The target is a ModE family transcriptional regulator from the Terrabacteria group.

Target sequence: MHFADISPRIKLSLEKPSEQPDAIFGRGVAQLCRGVDRTGSLNKAAKEIGMAYSKAWRIVKHTEEAFAVQLLERNGAHGSTLTADGKALLETYEQLERDVERFAQERLAAIAAEFDR

Starting minibinder sequence: NLHFGSGPEAQKLKKKILEPYEFYKERVAEKLDKKAEAYLKEKKEKGEKGLTREELYDRIEKVLKKMDKIKEEIEEAFQ

In silico complex, binder last:
């Protein structure tokens, strides 16, 4: 078996436990939040990842409602900025995503080495 | 099928149309969001039933989808 060209792909989502429908914070909303923090605009953030603005807007609104948190501060004609809570959640997601991806790569390499023996 | 082409003058016109439109789209979304929150606050304070947050967001999203489609049509006119 040849595992050398195989890499793991992780789809990480954060959930808020509740009695209501599950709230998720996944890669899509994380990319939008990071883009807003960099550009000051949800529209620009959506454009950078090839997402229609209407979809990006709905994702953010649903995530904010589900987590009971405000992710973006909307200031009239100034576009958007990432709130303190939004930044904390985003940084938590990004750190965890990096750690899980690193662990998965290390484990796959170890498993592949046993098969190449 | 209206086409303005892709030459230098057409690209100049394209920019003059699209840049304000992108800005306008974000302003429309912000204004509709504010109206939805004001509506929900008023209904809660009065103890009245009305449209839910989900229903308001559905209506706003439909408006924003139309604006996204208009942008696409403008871009197609310039190839």
């Amino acid at each position: 078996m040849h595992f050398a060209d195989i890499s793991p792909r992780i789809k990480l989502s954060l959930e808020k436990p509740s009695e209501q429908p599950d709230a998720i914070f996944g890669r899509g909303v994380a990319q939008l939040c990071r883009g807003v923090d960099r550009t000051g605009s949800l529209n620009k953030a959506a454009k950078e990842i090839g997402m229609a603005y209407s979809k990006a807007w709905r994702i953010v609104k649903h995530t904010e409602e589900a987590f009971a948190v405000q992710l973006l501060e909307r200031n009239g004609a100034h576009g958007s900025t990432l709130t303190a809570d939004g930044k904390a959640l985003l940084e938590t997601y990004e750190q965890l995503e990096r750690d899980v991806e690193r662990f998965a790569q290390e484990r796959l390499a170890a498993i592949a080495a046993e098969f190449d023996r | 099928n209206l086409h303005f082409g892709s030459g230098p003058e057409a690209q100049k016109l394209k920019k003059k149309i699209l840049e304000p439109y992108e800005f306008y789209k974000e302003r429309v979304a912000e204004k509709l969001d504010k109206k939805a929150e004001a509506y929900l606050k008023e209904k809660k304070e009065k103890g009245e039933k009305g449209l839910t947050r989900e229903e308001l967001y559905d209506r706003i999203e439909k408006v924003l989808k139309k604006m996204d489609k208009i942008k696409e049509e403008i871009e197609e006119a310039f190839q």

All structures and binding outcomes described here are predicted rather than measured.

## Mutant 1: E22→R and E30→Q

In the binder's first helix, E22 hydrogen-bonds to target N43 and E30 lies against target R74. Replacing them with arginine and glutamine is predicted to be severely damaging, and the starting design remains the running best. No reliable binding arrangement emerges. Losing two acids beside a largely basic surface may be responsible, although the replacements cannot be judged separately.

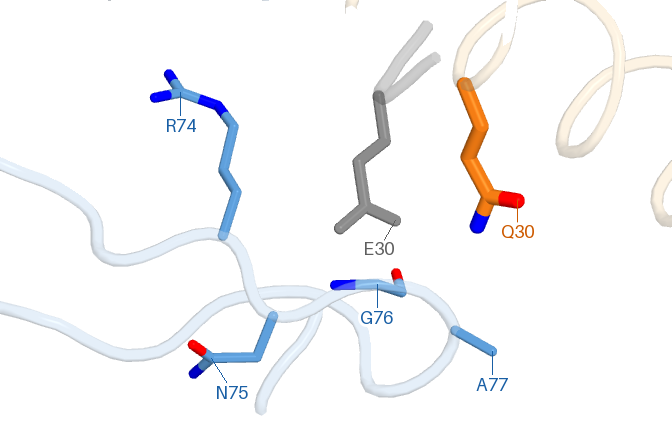
E30→Q overlaid on the earlier pose near target R74, N75, G76 and A77, with the old side chain gray, the new one orange and target residues blue. In every panel, a dashed line is a polar contact in that particular model; the text follows the consensus of the predictions, so the two can differ.

## Mutant 2: F23→V and L64→M

Binder F23 grazes target A77, while L64, in the second helix, rests against target Y53, S54 and W57. The mutant comes out behind in the prediction. V23 makes no lasting contact, and M64 keeps Y53 and S54 but loses W57. Branched leucine may fit this aromatic patch better, though the smaller side chain at binder position 23 could also contribute.

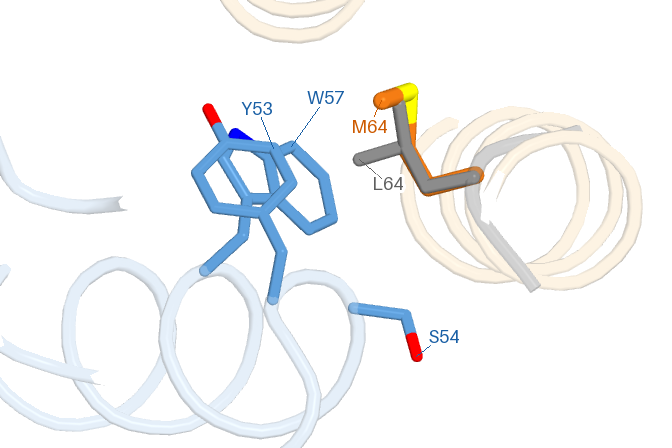
L64→M beside target Y53, S54 and W57.

## Mutant 3: E22→S and E26→Q

Binder E22 hydrogen-bonds to target N43. Binder E26 bonds to target S41 and the backbone of L42 and N43, and also touches Y53. With serine and glutamine here, the design is a far poorer predicted binder and cannot be placed with confidence. Neutralizing both acids at once plausibly weakens this polar network.

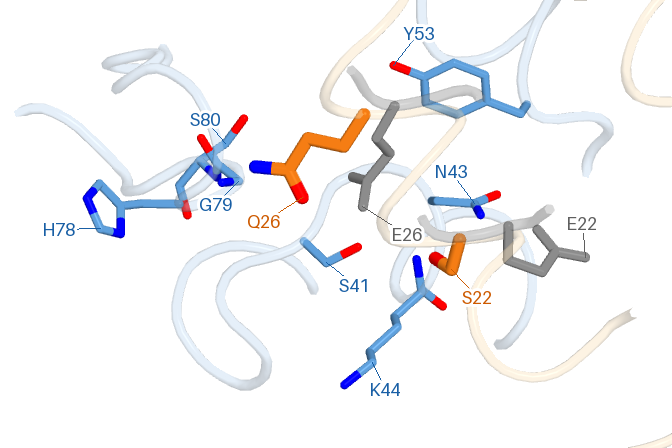
E22→S and E26→Q overlaid on the earlier pose near target S41, N43 and Y53.

## Mutant 4: D33→S and D68→N

Binder D33 forms a salt bridge with target K61, and binder D68 hydrogen-bonds to target S54 and the backbone of Y53 and S54. Together the replacements are predicted to diminish binding sharply, leaving no dependable pose. Serine cannot form the salt bridge, and asparagine may accept backbone hydrogen bonds less well than aspartate.

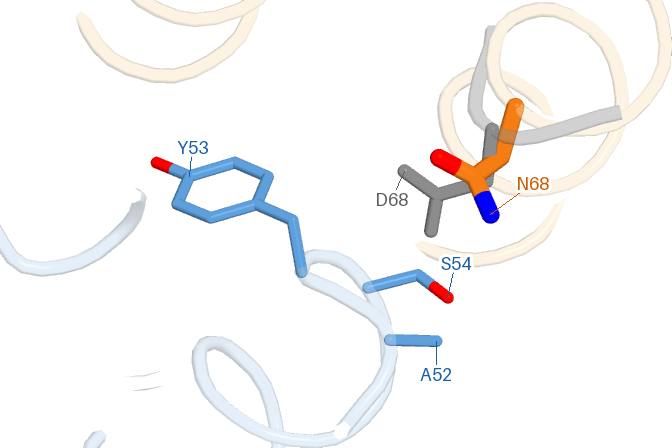
D68→N overlaid on the earlier pose near target A52, Y53 and S54.

## Mutant 5: R53→L and E54→W

In the second helix, binder R53 leans on target E65, while binder E54 pairs with target R58 but sits near the like charge of E65. This mutant falls far behind in the prediction, and its placement is uncertain. Two hydrophobic side chains are probably a poor match for so charged a patch.

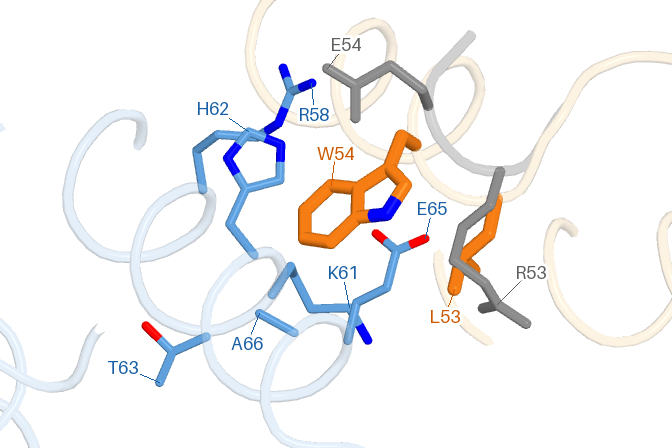
R53→L and E54→W overlaid on the earlier pose near target R58, H62 and E65.

## Mutant 6: E26→N and R27→K

Binder E26 hydrogen-bonds along target S41 to N43, whereas its neighbor R27 only brushes target A77. The pair of replacements is predicted to be strongly damaging. No trustworthy complex is available to inspect, but asparagine may be too short to keep the glutamate's bonds while offering little in exchange.

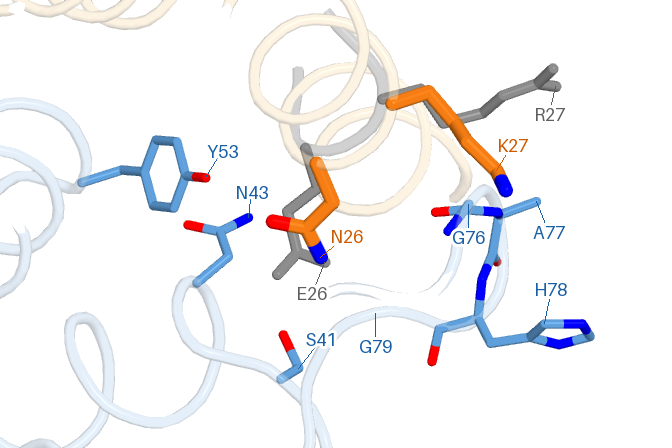
E26→N and R27→K overlaid on the earlier pose near target S41, N43, Y53 and A77.

## Mutant 7: E26→R and D33→K

Both replacements reverse a binder charge, at E26 beside target S41 to N43 and at D33 opposite target K61. The result is a much poorer predicted binder with no settled pose. Repulsion is a reasonable inference, since the new lysine would face K61 on an already basic surface.

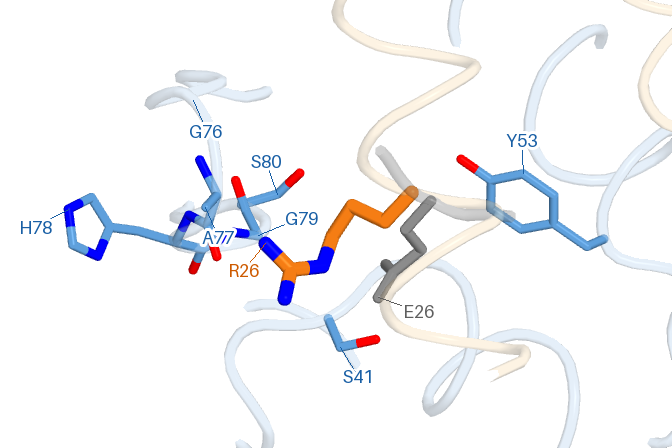
E26→R overlaid on the earlier pose near target S41, Y53 and S80.

## Mutant 8: E26→D and D33→P

Here binder E26, the partner of target S41 to N43, is shortened, and binder D33, the partner of target K61, becomes proline. Predicted binding drops steeply, and the new contacts cannot be read reliably. Proline removes the charge and may distort the first helix, so the loss cannot be assigned to the shorter acid alone.

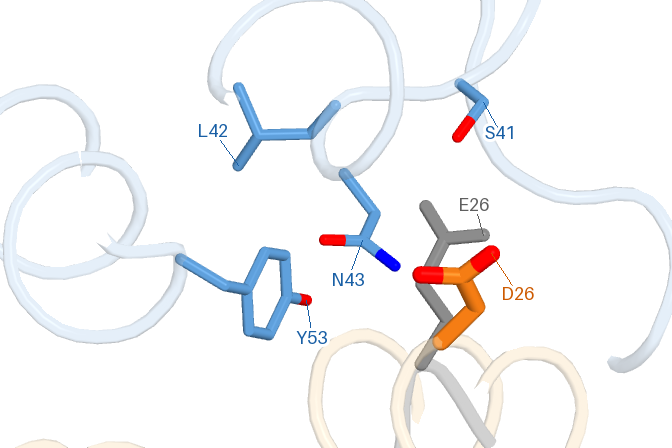
E26→D overlaid on the earlier pose near target S41, L42, N43 and Y53.

## Mutant 9: A29→V and Y57→Q

Binder A29 sits against target Y53, and binder Y57 lies across target W57, R58 and K61. The prediction puts this mutant far behind the running best, without a credible docking arrangement. Valine may crowd Y53, glutamine may lack the broad packing surface of the tyrosine ring, or both may apply.

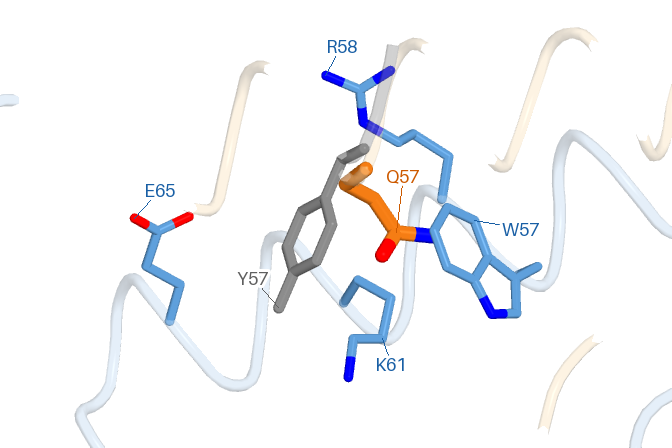
Y57→Q overlaid on the earlier pose near target W57, R58 and K61.

## Mutant 10: E19→D and D33→E

Binder E19 has no stable target contact, while binder D33 pairs with target K61. Both replacements preserve charge. They are predicted to be severely damaging, and the binder's position becomes uncertain. Side-chain length may matter at binder position 33, but the contacts do not explain so large a loss.

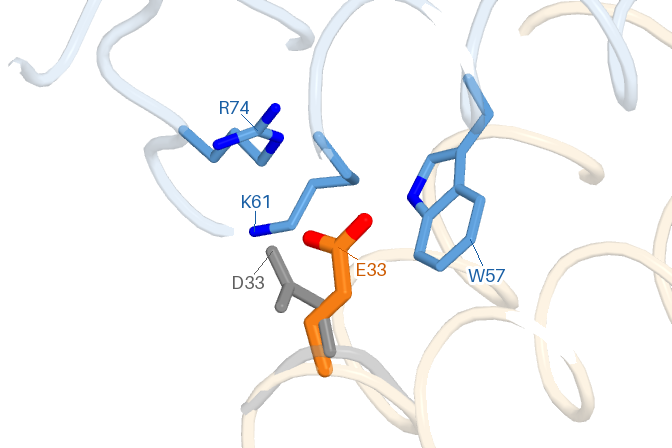
D33→E overlaid on the earlier pose near target W57, K61 and R74.

## Mutant 11: R53→K and K71→Q

Binder R53 rests on target E65, and binder K71 lies close to another positive charge, target K47. The mutant is a better predicted binder and becomes the running best, carrying both replacements forward. K53 now only skims E65, and Q71 lightly touches target N43. Relief of the repulsion with K47 is a likely reason, although neither replacement is tested alone.

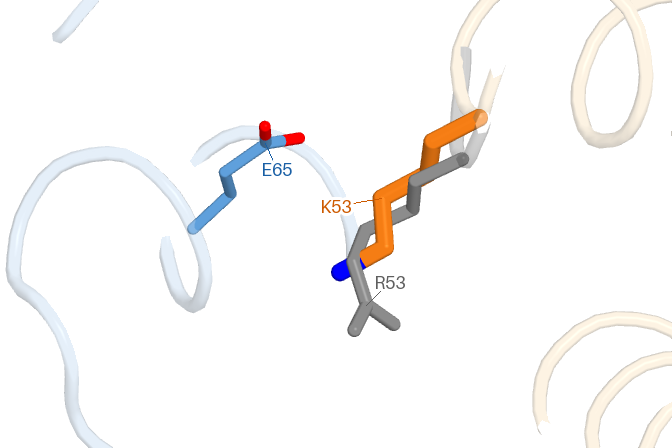
R53→K beside target E65.

## Mutant 12: Y57→R and D68→Y

Binder Y57 covers target W57, R58 and K61, while binder D68 touches target Y53 and hydrogen-bonds to S54. These replacements are predicted to diminish binding greatly, and no convincing pose remains. Arginine would bring positive charge between two basic residues, and tyrosine is probably too bulky to reproduce the aspartate's bonds.

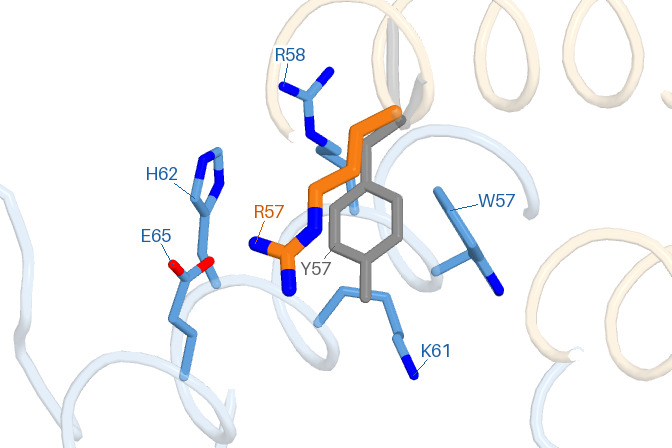
Y57→R overlaid on the earlier pose near target W57, R58 and K61.

## Mutant 13: E26→W and E75→D

In the running best, E26 hydrogen-bonds to target S41 and the N43 backbone, and E75 forms a salt bridge with target K47. The replacements are predicted to be tolerated, with no clear gain, and are not kept. D75 loses its contact, but W26 settles against target G76 and G79 and hydrogen-bonds to S80. Binder E22 gains a backbone hydrogen bond with N43, and binder E37 a salt bridge with target R74. These contacts may offset the losses, suggesting that glutamate is not the only workable residue at position 26.

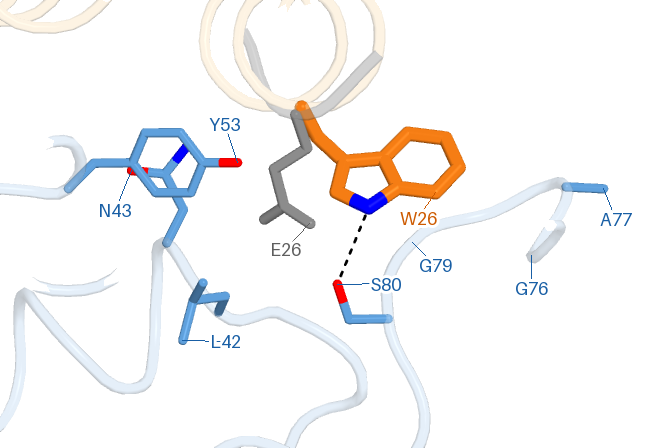
E26→W among target N43, Y53, G76, G79 and S80.

## Mutant 14: E54→D and K65→T

Binder E54 pairs with target R58 and hydrogen-bonds to H62, while binder K65 touches target S54. The mutant comes out about level in the prediction, so the running best stands. D54 loses both interactions and lies near the negative target E65, whereas T65 gains a hydrogen bond to S54. The two effects may cancel.

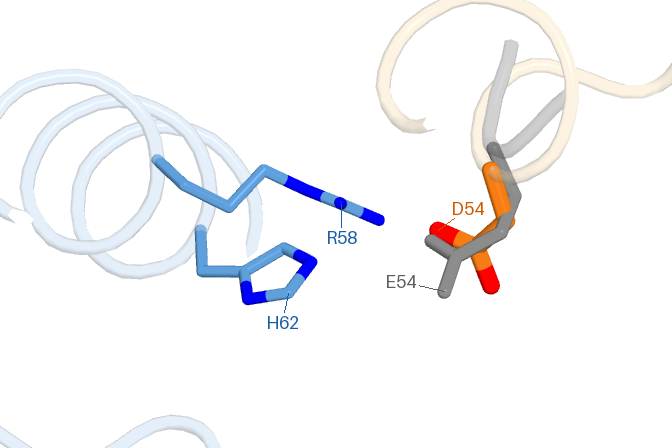
E54→D beside target R58 and H62.

## Mutant 15: E30→L and D68→M

Hydrophobic residues replace binder E30, which lies along target R74, and binder D68, which bonds to the side chain and backbone of target S54. This makes a far poorer predicted binder with no well-defined pose. Methionine cannot match the carboxylate's hydrogen bonds, a loss that would also fit the other replacements of D68, though each has a companion change.

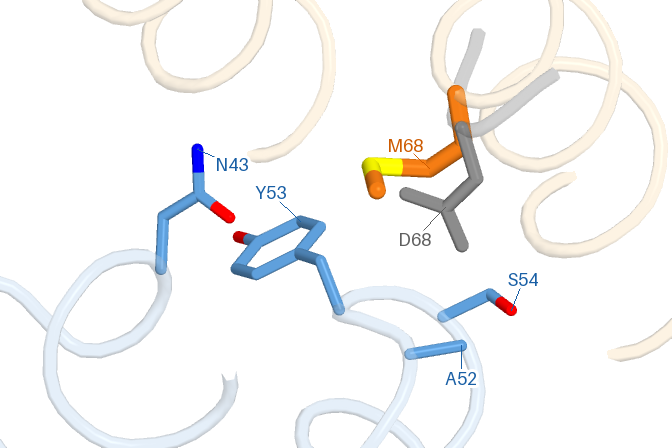
D68→M overlaid on the earlier pose near target A52, Y53 and S54.

## Mutant 16: E61→N and K65→Y

Binder E61 forms a salt bridge with target R58, and both it and binder K65 touch target S54. The combination is predicted to be highly damaging, and its contacts are unresolved. Since position 65 accepts threonine in mutant 14, the lysine itself seems dispensable, leaving the lost salt bridge or the bulk of tyrosine as likelier causes.

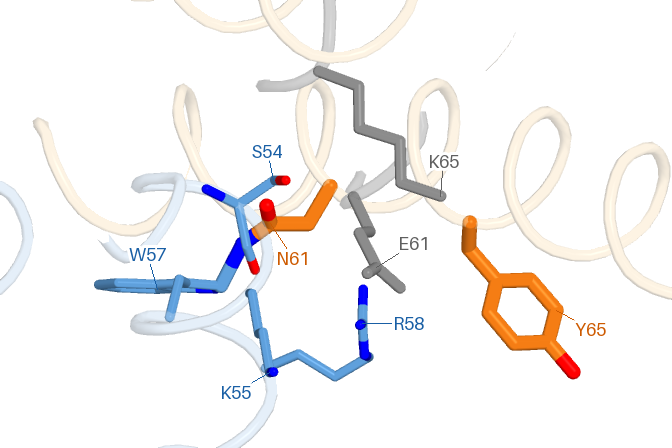
E61→N and K65→Y near target S54, K55, W57 and R58.

## Mutant 17: K25→W and E30→M

Binder K25 lies against target Y53, and binder E30 against target R74. Predicted binding is essentially unchanged, and neither replacement is carried forward. W25 makes only glancing contact with Y53, while M30 keeps the packing on R74. Binder K34 now also touches R74 and bonds to its backbone, and binder E26 reaches target L42. A long, flexible side chain may therefore suffice at position 30, at least with these added contacts.

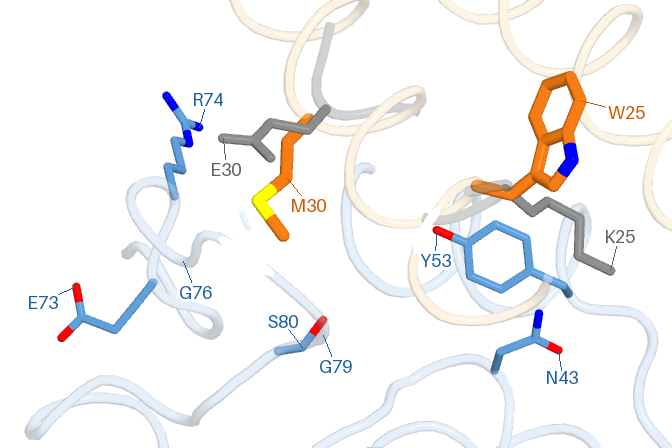
K25→W and E30→M near target N43, Y53 and R74.

## Mutant 18: K25→E and R27→G

Two basic binder residues change: K25, which rests on target Y53, and R27, which grazes target A77. The pair is predicted to boost binding, and both replacements enter the running best. E25 keeps the Y53 contact and adds a hydrogen bond to target N43, while G27 lightly meets target G76 and A77. Binder E22 gains a backbone hydrogen bond with N43, and binder F23 and E26 gain packing against target S41 and L42, respectively. Less positive charge and less bulk may together let the first helix sit more snugly.

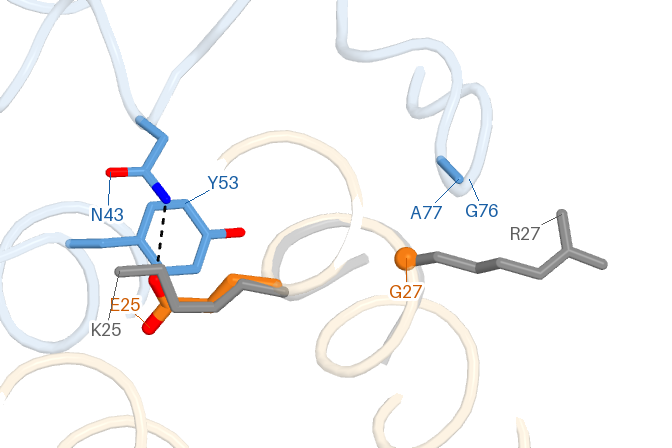
K25→E and R27→G near target N43, Y53, G76 and A77.

## Mutant 19: E22→M and Y57→L

Binder E22 now engages target N43 and forms a salt bridge with K47. Binder Y57 spans target W57, R58 and K61, hydrogen-bonding to the last. The mutant comes out far behind in the prediction and is not kept. M22 touches target N43 and K44 without polar bonds, and L57 reaches only W57. Binder F23 also loses target S41, and binder E26 its bond to target S80. Weakening both helices' contacts at once probably accounts for the decline.

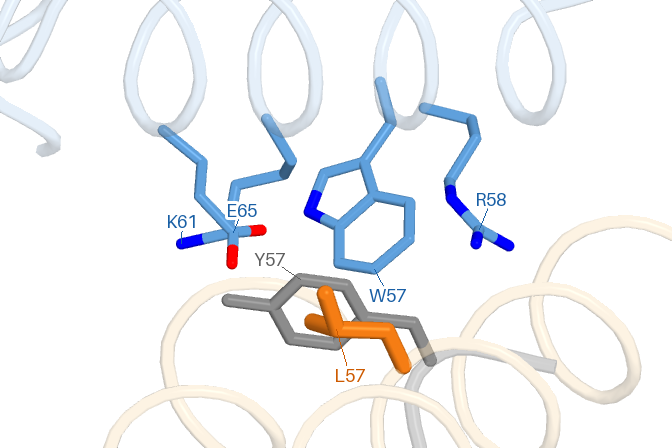
Y57→L beside target W57, R58, K61 and E65.

## The final design and the target's preferences

The best design overall is mutant 18, a far better predicted binder than the starting design. It carries K25→E, R27→G, R53→K and K71→Q.

Final sequence: NLHFGSGPEAQKLKKKILEPYEFYEEGVAEKLDKKAEAYLKEKKEKGEKGLTKEELYDRIEKVLKKMDKIQEEIEEAFQ

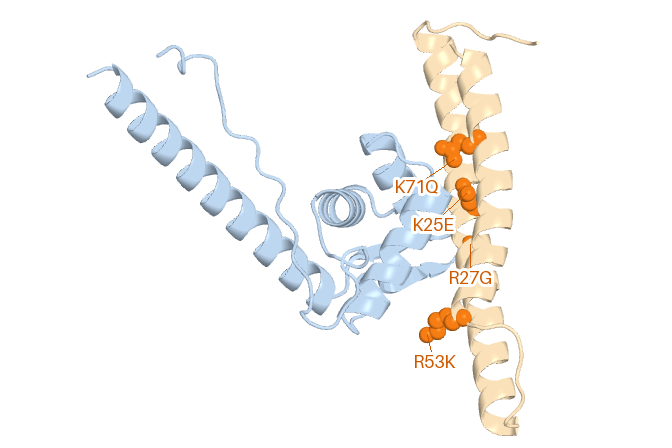
The final complex, with the target pale blue, the binder pale orange and side chains that differ from the start as orange spheres.

The predictions favor an acidic binder face around a compact hydrophobic center. On the first helix, glutamates at 22, 25 and 26 hydrogen-bond to the target's S41 to N43 segment. Elsewhere, binder E19 pairs with target K44, binder E22 and E75 with target K47, binder D33 with target K61, and binder E54, D58 and E61 with target R58. Target Y53 and W57 appear best served by a small residue at binder position 29, tyrosine at 57 and branched aliphatic residues at 60 and 64, with aspartate at 68 bonding to target S54. Binder F23 adds aromatic packing against the target's A77 to G79 stretch.

Some variation is predicted to be tolerated, including tryptophan at binder position 26, methionine at 30 and threonine at 65, each accompanied by new contacts. The predictions disfavor positive charge near the target's basic residues, stripping several interface acids together, and replacing binder D33, Y57 or D68. Because every mutant combines two replacements, these preferences for individual positions remain inferences.